Q: The target is a bacteriocin immunity protein: MRNGGQLTSQEFEEIKMLACKAIRASNKKSAEPFIKRLDFMQKTLDIEPYKRNVLAELVSYVSAASGRVSDKEHWIGAVNQSLFKLEPSSEDIGEMI

The starting antibody Fv is: VH: QVQLVQSGAEVKKPGASVKVSCKASGYTFTSSYIHWVRQAPGQGLEWMGYINPNDGGTSYHQNFKDRVTMTRDTSISTAYMELSRLRSDDTAVYYCARLRNYGSIFGPFDIWGQGTTVTVSS VL: DIVMSQSPSSLSASVGDRVTITCKSSQSLSNPSLIFSFLAWYQQKPGKSPKLLIYWGDMLASGVPDRFSGSGSGTDFTLTISSLQPEDFATYYCQQYRRGPTFGQGTKLEIK

Computed backbone of the complex, before any changes:
């Protein structure tokens, strides 16, 4: 596996950028290109199975958080938790539900 | 239609207790935490604590921990905040607020009660 | 507690003006692994309860006009009103929710 099956900094920053653009899009249709690119990355990146599974969850949560949805704040929370699992930080992430 | 309706204004003497009610309607009461925030005259907002209406679990800010009790009655969709051993600097408007609890237990708060004015004077 | 500091404490502006209000936290409200910050903005009119405007640092709450926007990350955050309306004259509060909630001291926006 390249990079020991871990995401590179550039790959992680791209995942964050795509998630953010999808969630900020005005509707589901406008979010779709970013969600599709996340899905492509999930399927094609040379990463370990655990990271691949977390990225699959992330794609699902970004899709659920996109557009005008009633539980948007919940799904944004789930997206952030999945991002932390992909690249853990030594910093405290606050109390999540 | 989602709203939190609080009990009416109270006038109390130092050393007394006050119990403020907060009745929820238009949503499932047990699905969201209720937080309590107060505002002294001309001042900003001060967080007091929360209750999880599903199991009755609470957490209080250290400044109120020994004087505040938060409870709920799920049969009437109502949360309560009781503050004991009142003193003049407890004079404030007391708000209940609904946690939009999809992400953090500490906020944001999307629905607020209308506020209950508590005046503590000798 | 995380200390929240707002600037300015008050300002006067005219209808149609662009206004910015800043909020600084004593600790980061962001995390390198996350895409949003634990920050909200509220509007409060005299005798009324606060109204949520912005959550997660820059997300517009339901029913809030799009002339309101939030920006910033880490410890520095900004609320912008792009073209003031008569109903926007109020006091504005930032709030962190990374930890036990704390609020800024408020910014009073008055009509000129």
């Amino acid at each position: 596996m390249r990079n020991g099956g871990q995401l590179t900094s550039q790959e992680f920053e791209e995942i964050k950028m795509l998630a953010c653009k999808a969630i900020r899009a005005s509707n589901k249709k406008s979010a779709e290109p970013f969600i599709k690119r996340l899905d492509f990355m999930q399927k094609t990146l040379d990463i370990e199975p655990y990271k691949r599974n977390v990225l699959a969850e992330l794609v699902s949560y970004v899709s659920a958080a996109s557009g005008r949805v009633s539980d948007k704040e919940h799904w944004i929370g789930a997206v952030n938790q999945s991002l932390f699992k992909l690249e853990p930080s030594s910093e405290d992430i606050g109390e999540m539900i | 239609q989602v709203q939190l309706v609080q009990s009416g204004a109270e006038v109390k003497k130092p050393g007394a207790s006050v119990k403020v009610s907060c009745k929820a309607s238009g949503y499932t009461f047990t699905s969201s935490y209720i937080h309590w925030v107060r505002q002294a005259p001309g001042q900003g907002l001060e967080w007091m604590g929360y209750i999880n209406p599903n199991d009755g679990g609470t957490s209080y800010h250290q400044n109120f921990k020994d004087r505040v009790t938060m409870t709920r009655d799920t049969s009437i969709s109502t949360a309560y905040m009781e503050l004991s051993r009142l003193r003049s600097d407890d004079t404030a408007v007391y708000y209940c607020a609904r946690l939009r609890n999809y992400g953090s237990i500490f906020g944001p708060f999307d629905i607020w009660g209308q506020g209950t004015t508590v005046t503590v004077s000798s | 507690d995380i200390v929240m500091s707002q600037s300015p404490s008050s300002l006067s502006a005219s209808v149609g003006d662009r206004v910015t209000i800043t909020c600084k936290s004593s600790q980061s409200l962001s995390n390198p692994s996350l895409i949003f910050s634990f920050l909200a903005w509220y509007q409060q009119k005299p005798g009324k309860s606060p109204k949520l405007l912005i959550y997660w640092g820059d997300m517009l709450a339901s029913g809030v006009p799009d002339r309101f926007s939030g920006s910033g990350s880490g410890t520095d955050f900004t609320l912008t009103i792009s073209s003031l309306q008569p109903e926007d004259f109020a006091t504005y509060y930032c709030q962190q929710y990374r930890r036990g909630p704390t609020f800024g001291q408020g910014t009073k926006l008055e009509i000129k």

A: Every structure and outcome here is computed, and none has been confirmed by experiment.

Q: With H: and L: marking the binder's heavy and light chains, each numbered sequentially, which way, if any, would H:Asn101Lys move binding?

A: Downward, by prediction. H:Asn101, in CDR-H3, rests against target Ile97. The lysine variant has no reliable pose, so the cause is unclear. The start remains the best design so far.

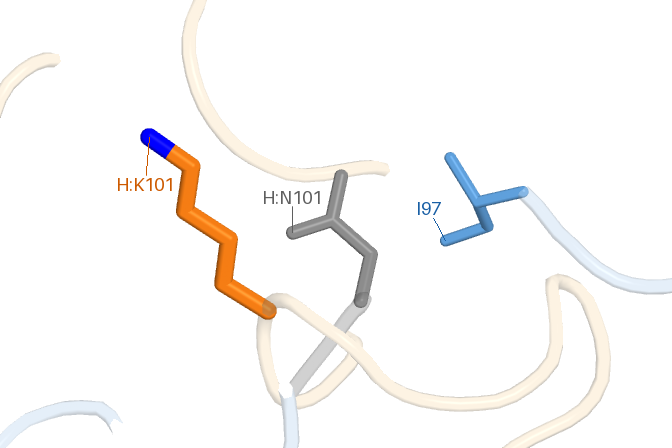
H:Asn101Lys overlaid on the earlier pose near target Ile97, with the old side chain gray, the new one orange and target residues blue. Dashes in these pictures mark polar contacts in a single prediction; the text counts only contacts that most of the models share.

Q: What's the verdict on L:Phe36Leu?

A: Unfavourable, with weaker predicted binding. This CDR-L1 ring lies against target Ile23 and Ile76, both on helices. The variant cannot be placed confidently, but leucine, though also hydrophobic, may cover that patch less well.

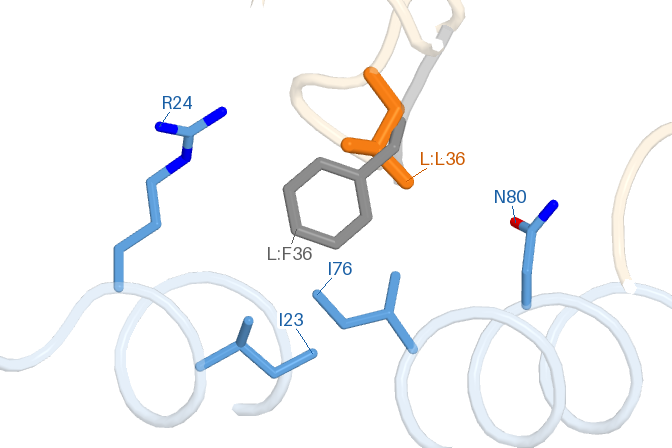
L:Phe36Leu with target Ile23, Arg24, Ile76 and Asn80.

Q: Is binding preserved with L:Asn31Arg and L:Arg98Ser?

A: No, it's predicted to fall. L:Asn31 and L:Arg98 hydrogen-bond to the backbones of target Glu91 and Asp92, respectively. Changing both may loosen the hold on that loop, though the new pose is uncertain and neither mutation can be blamed alone.

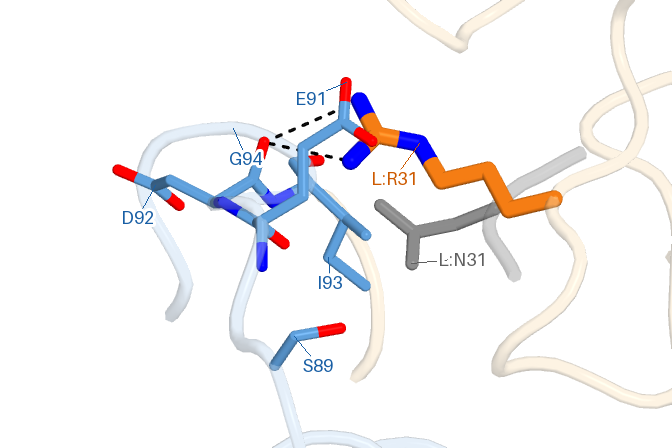
L:Asn31Arg beside target Ser89, Glu91 and Asp92.

Q: In what direction would L:Ile35Tyr with L:Phe38Asp move binding?

A: Downward, as modelled. L:Ile35 nestles against target Lys16, Val79 and Leu83, while L:Phe38 grazes target Ile93. No dependable pose emerges; tyrosine might crowd the first site, or aspartate might put a charge in nonpolar surroundings.

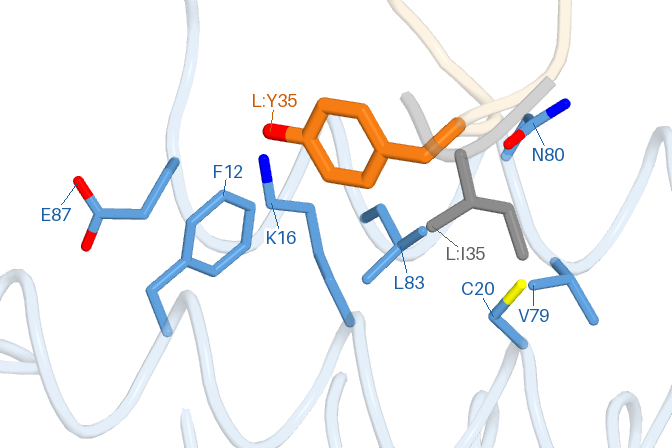
L:Ile35Tyr overlaid on the earlier pose among target Lys16, Val79, Asn80 and Leu83.

Q: What's the verdict on L:Arg98Lys?

A: Neutral. Predicted binding is about the same. Lysine keeps this CDR-L3 position's positive charge and its hydrogen bond to the backbone of target Asp92. It adds packing along target Asp92 to Gly94 and a backbone hydrogen bond with target Glu95, without evident benefit. The start stays the best design so far.

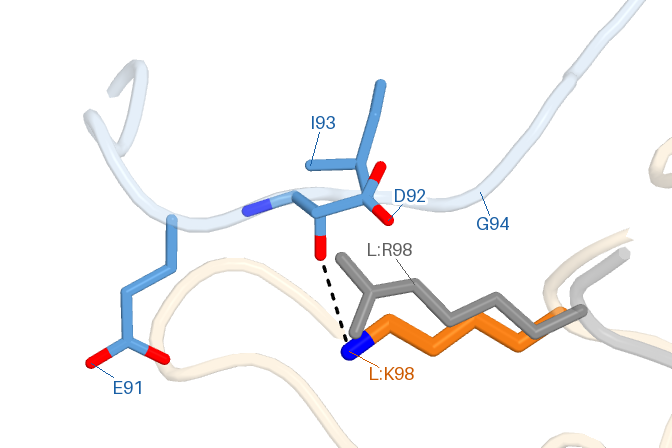
L:Arg98Lys along target Glu91 to Gly94.

Q: Is binding preserved in the variant with L:Asn31Leu and L:Ala61Lys?

A: Preserved and improved, by prediction, making this the best design so far. L:Leu31 trades the hydrogen bond to target Glu91 for packing against target Asp92. In CDR-L2, where alanine has no lasting contact, L:Lys61 forms a salt bridge with target Glu73. That charge pairing plausibly helps, but the mutations arrive together and CDR-H3 contacts also shift, so neither takes sole credit.

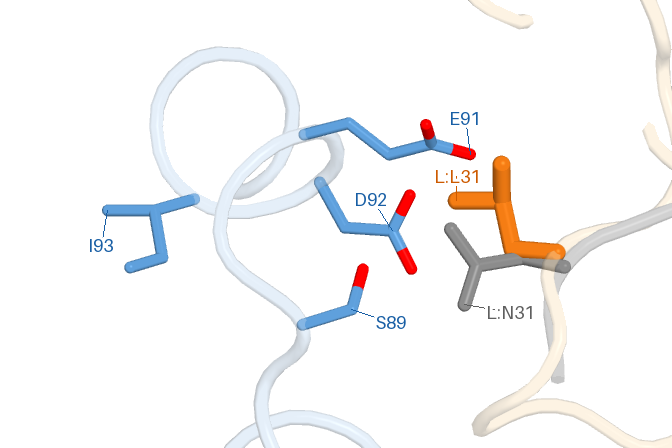
L:Asn31Leu near target Glu91, Asp92 and Ile93.

Q: On that background, which way would H:Asn101Lys with L:Arg99Tyr move binding?

A: Upward, as computed, and both carry forward. H:Lys101 only brushes target His74, as the asparagine does in this background. L:Arg99 gives up a salt bridge with target Glu95, and the tyrosine lightly touches target Asp92 and Gly94. Elsewhere, L:Lys61 gains a hydrogen bond to the backbone of target Ser70. The mutated residues' own contacts don't explain the gain. Since H:Asn101Lys alone sets the starting design back, context seems to matter.

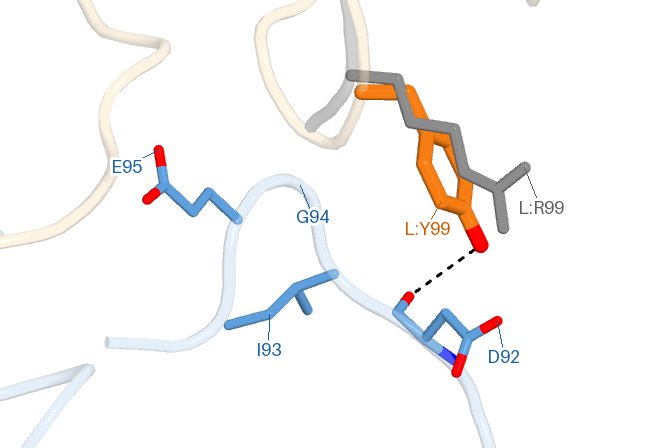
L:Arg99Tyr along target Asp92 to Glu95.

Q: What's the verdict on H:Gly103Thr with L:Phe36Ala?

A: Unfavourable, with far weaker predicted binding. H:Gly103 skims target Gly77, Ala78 and Gln81, where a branched side chain may fit poorly. Alanine removes the ring that covers target Ile23 and Ile76. Either could hurt, and there is no trustworthy pose to consult.

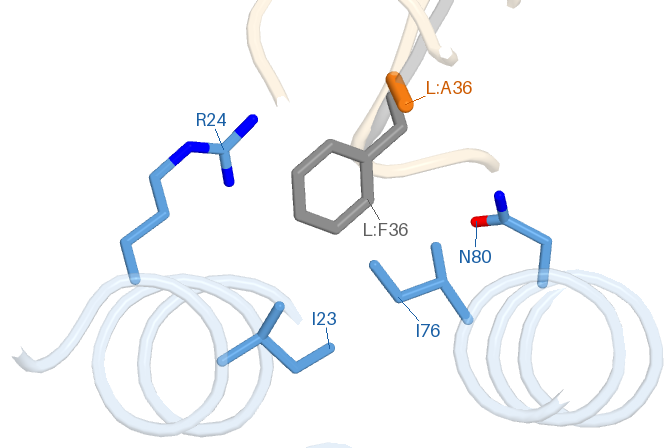
L:Phe36Ala facing target Ile23, Ile76 and Asn80.

Q: Is binding preserved with H:Gly103Glu alone?

A: No, it's predicted to drop sharply. The residue leaves the helix around target Gly77 and makes a backbone hydrogen bond with target Ile97. Meanwhile L:Tyr55 loses target Lys72, and L:Lys61 loses target Ser70. Glycine's small size or flexibility may be what lets CDR-H3 settle beside the helix.

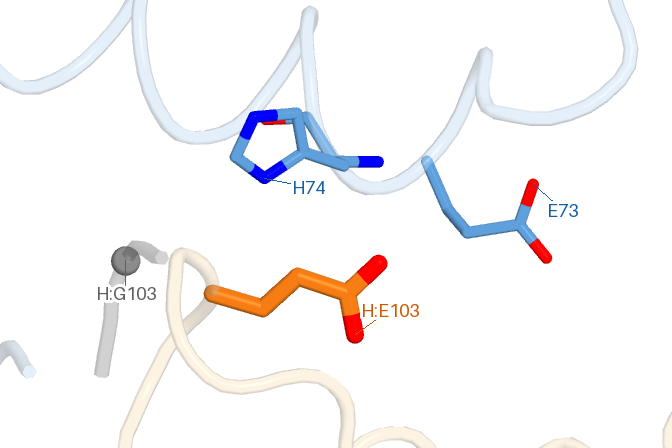
H:Gly103Glu near target Glu73 and His74, with the earlier binder overlaid on the new pose.

Q: In what direction, if any, would H:Ile105Phe move binding?

A: No direction; predicted binding stays put. Isoleucine grazes target Glu95 and Ile97, and phenylalanine leans more fully on that glutamate. Extra contact with the target's tail seems to add little, and the mutation isn't kept.

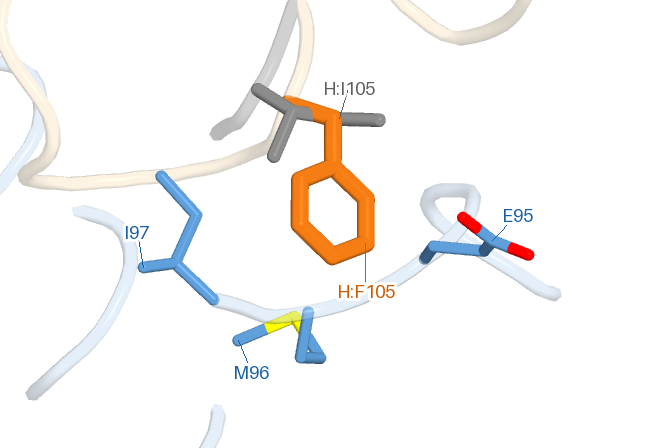
H:Ile105Phe beside target Glu95, Met96 and Ile97.

Q: What's the verdict on L:Ile35Pro?

A: Unfavourable: modelled binding weakens. In the best design so far, L:Ile35 reaches target Lys16, Ala19, Cys20 and Leu83. Proline keeps only target Cys20 and Leu83, and neighbouring L:Leu34 loses target Phe84. Its compact ring probably underfills the site and may bend CDR-L1.

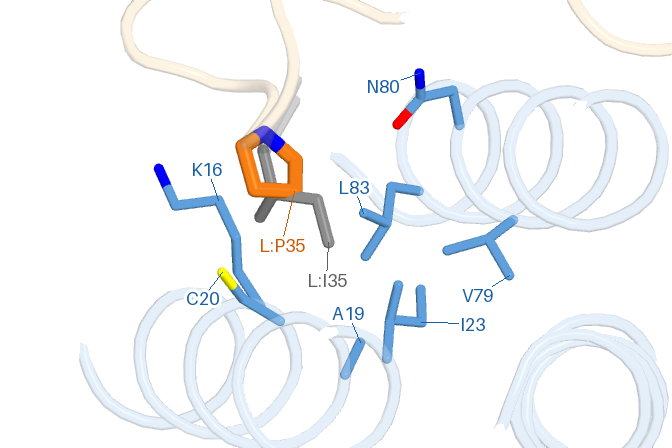
L:Ile35Pro among target Lys16, Ala19, Cys20 and Leu83.

Q: Is binding preserved with L:Phe36Tyr and L:Tyr55Phe?

A: No, it's greatly reduced in the prediction. One mutation adds a hydroxyl by target Ile23 and Ile76, where burying a polar group could be costly. The other removes one from a framework residue lying against target Lys72 and Glu73. The pose is unresolved, and the two effects can't be separated.

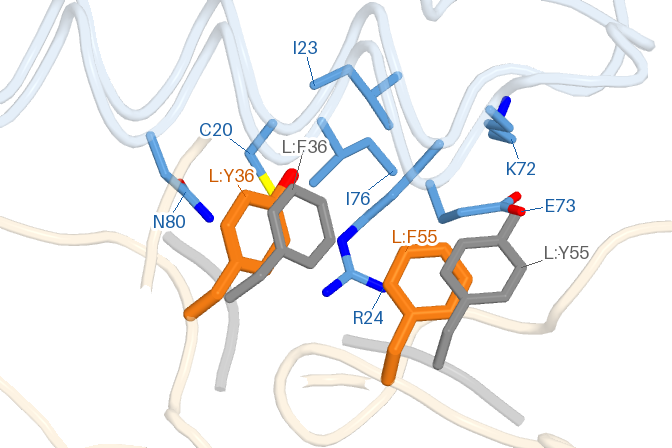
L:Phe36Tyr and L:Tyr55Phe with target Ile23, Lys72, Glu73 and Ile76.

Q: Which way would H:Gly103Tyr with L:Tyr99Gly move binding?

A: Downward, by prediction. H:Tyr103 spreads over target Gly77, Asn80, Gln81 and Phe84, well beyond glycine's light touch, while L:Gly99 loses the faint contact with target Asp92 and Gly94. The added packing may come with loop strain, or L:Tyr99 may matter more than its contacts suggest.

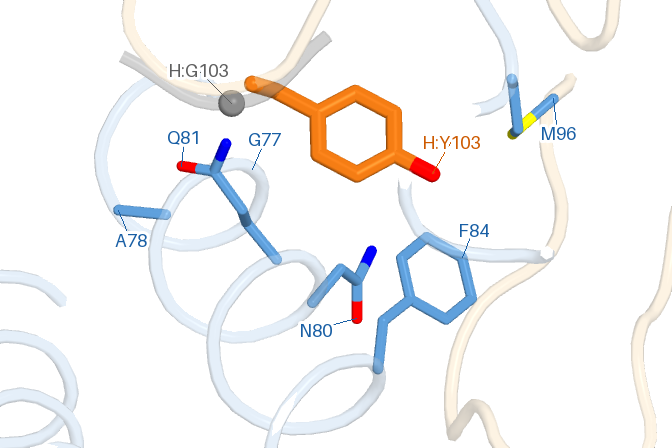
H:Gly103Tyr with target Gly77, Asn80, Gln81 and Phe84.

Q: What's the verdict on L:Leu34Ser with L:Lys61Ala?

A: Unfavourable, with a large predicted loss. L:Leu34 sits against target Asn80 and Phe84, and L:Lys61 bonds with target Glu73 and Ser70. The variant can't be placed reliably, but serine presumably sacrifices hydrophobic packing, and alanine cannot form a salt bridge. Each mutation's share is unknown.

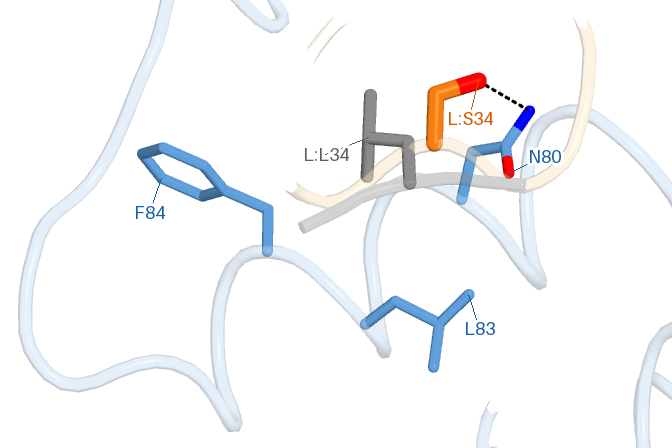
L:Leu34Ser beside target Asn80, Leu83 and Phe84.

Q: Is binding preserved with H:Arg100Lys and H:Ile105Gly?

A: No, it's expected to weaken. H:Lys100 keeps arginine's salt bridge with target Asp71 but not its packing against target His74, and H:Gly105 loses a light touch on the target's tail. L:Lys61 also loses its bond to target Ser70 and its packing against target Glu73. Arginine's flat end group may offer more than charge, though glycine could also loosen the loop.

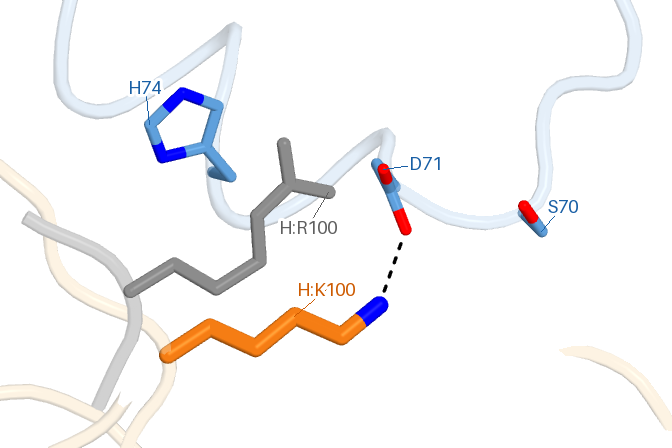
H:Arg100Lys near target Ser70, Asp71 and His74.

Q: In what direction would H:Ile105Pro move binding?

A: Upward, as modelled, and this becomes the best design so far. Isoleucine just reaches target Glu95 and Ile97, while proline has no persistent contact, so contacts don't explain the gain. Proline may stiffen CDR-H3 in a useful shape, which phenylalanine and glycine would not do.

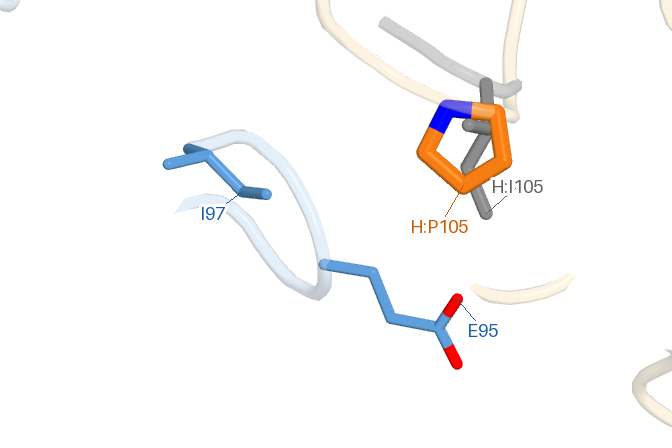
H:Ile105Pro with target Glu95 and Ile97.

Q: What's the verdict on L:Phe36Tyr with L:Trp56Phe?

A: Unfavourable: predicted binding is much weaker. L:Phe36 covers target Ile23, Ile76 and Asn80. In CDR-L2, L:Trp56 lies over target Glu73, Ile76 and Gly77 and hydrogen-bonds to that glutamate's backbone, which a phenylalanine ring cannot do. The new pose is uncertain. Both variants carrying L:Phe36Tyr fare badly, casting suspicion on the hydroxyl, but neither isolates it.

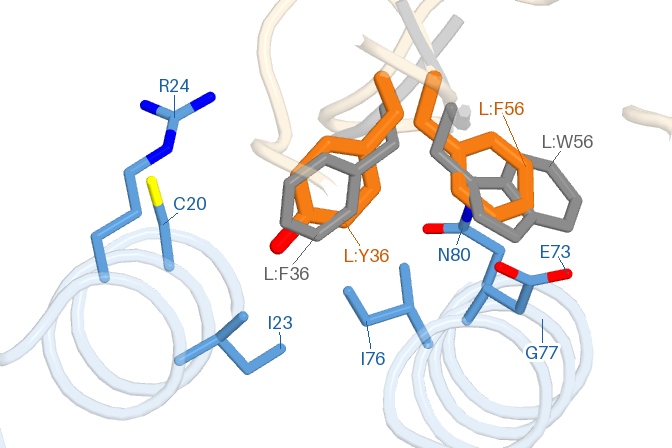
L:Phe36Tyr and L:Trp56Phe among target Ile23, Glu73, Ile76 and Gly77.

Q: Is binding preserved in the L:Pro32Ser variant?

A: Yes, essentially preserved in the prediction. Both residues hydrogen-bond to target Lys16 through their own backbone, so the side chain probably matters little. The proline stays.

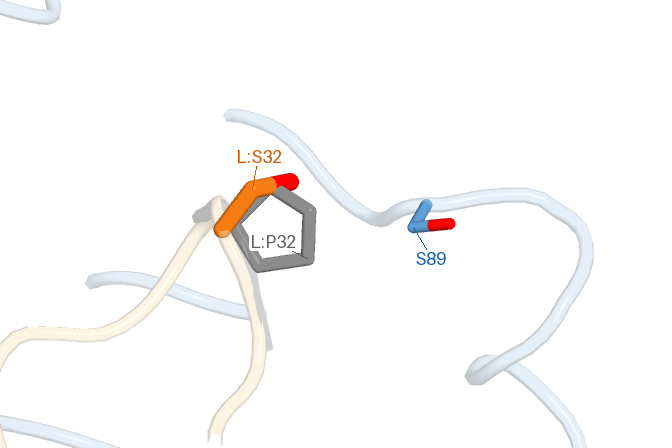
L:Pro32Ser near target Ser89.

Q: Which design is best overall?

A: The one combining H:Asn101Lys, H:Ile105Pro, L:Asn31Leu, L:Ala61Lys and L:Arg99Tyr. It is predicted to bind far better than the start, with moderate confidence in its interface. Its sequence is: VH: QVQLVQSGAEVKKPGASVKVSCKASGYTFTSSYIHWVRQAPGQGLEWMGYINPNDGGTSYHQNFKDRVTMTRDTSISTAYMELSRLRSDDTAVYYCARLRKYGSPFGPFDIWGQGTTVTVSS VL: DIVMSQSPSSLSASVGDRVTITCKSSQSLSLPSLIFSFLAWYQQKPGKSPKLLIYWGDMLKSGVPDRFSGSGSGTDFTLTISSLQPEDFATYYCQQYRYGPTFGQGTKLEIK

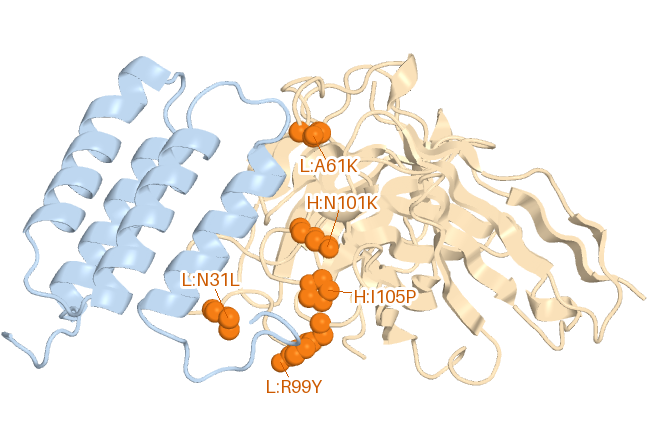
The final complex, with the target pale blue, the binder pale orange and side chains that differ from the start as orange spheres.

Q: What does this target want from a binder?

A: The predictions favour hydrophobic CDR-L1 side chains against its helices: L:Leu34 on target Phe84, L:Ile35 by target Cys20 and Leu83, and L:Phe36 across target Ile23 and Ile76. Nearby, they favour the aromatic L:Tyr55 and L:Trp56, plus positive charges, with L:Lys61 meeting target Glu73 and H:Arg100 meeting target Asp71. The support for those four, and for L:Leu34, comes from paired mutations. In CDR-H3, shape seems to count for more than added contact, favouring H:Gly103 and H:Pro105.

They argue against shrinking L:Phe36, putting proline at L:Ile35 or adding a side chain at H:Gly103. Less certainly, they also argue against making the hydrophobic CDR-L1 positions more polar or removing the charge at L:Lys61.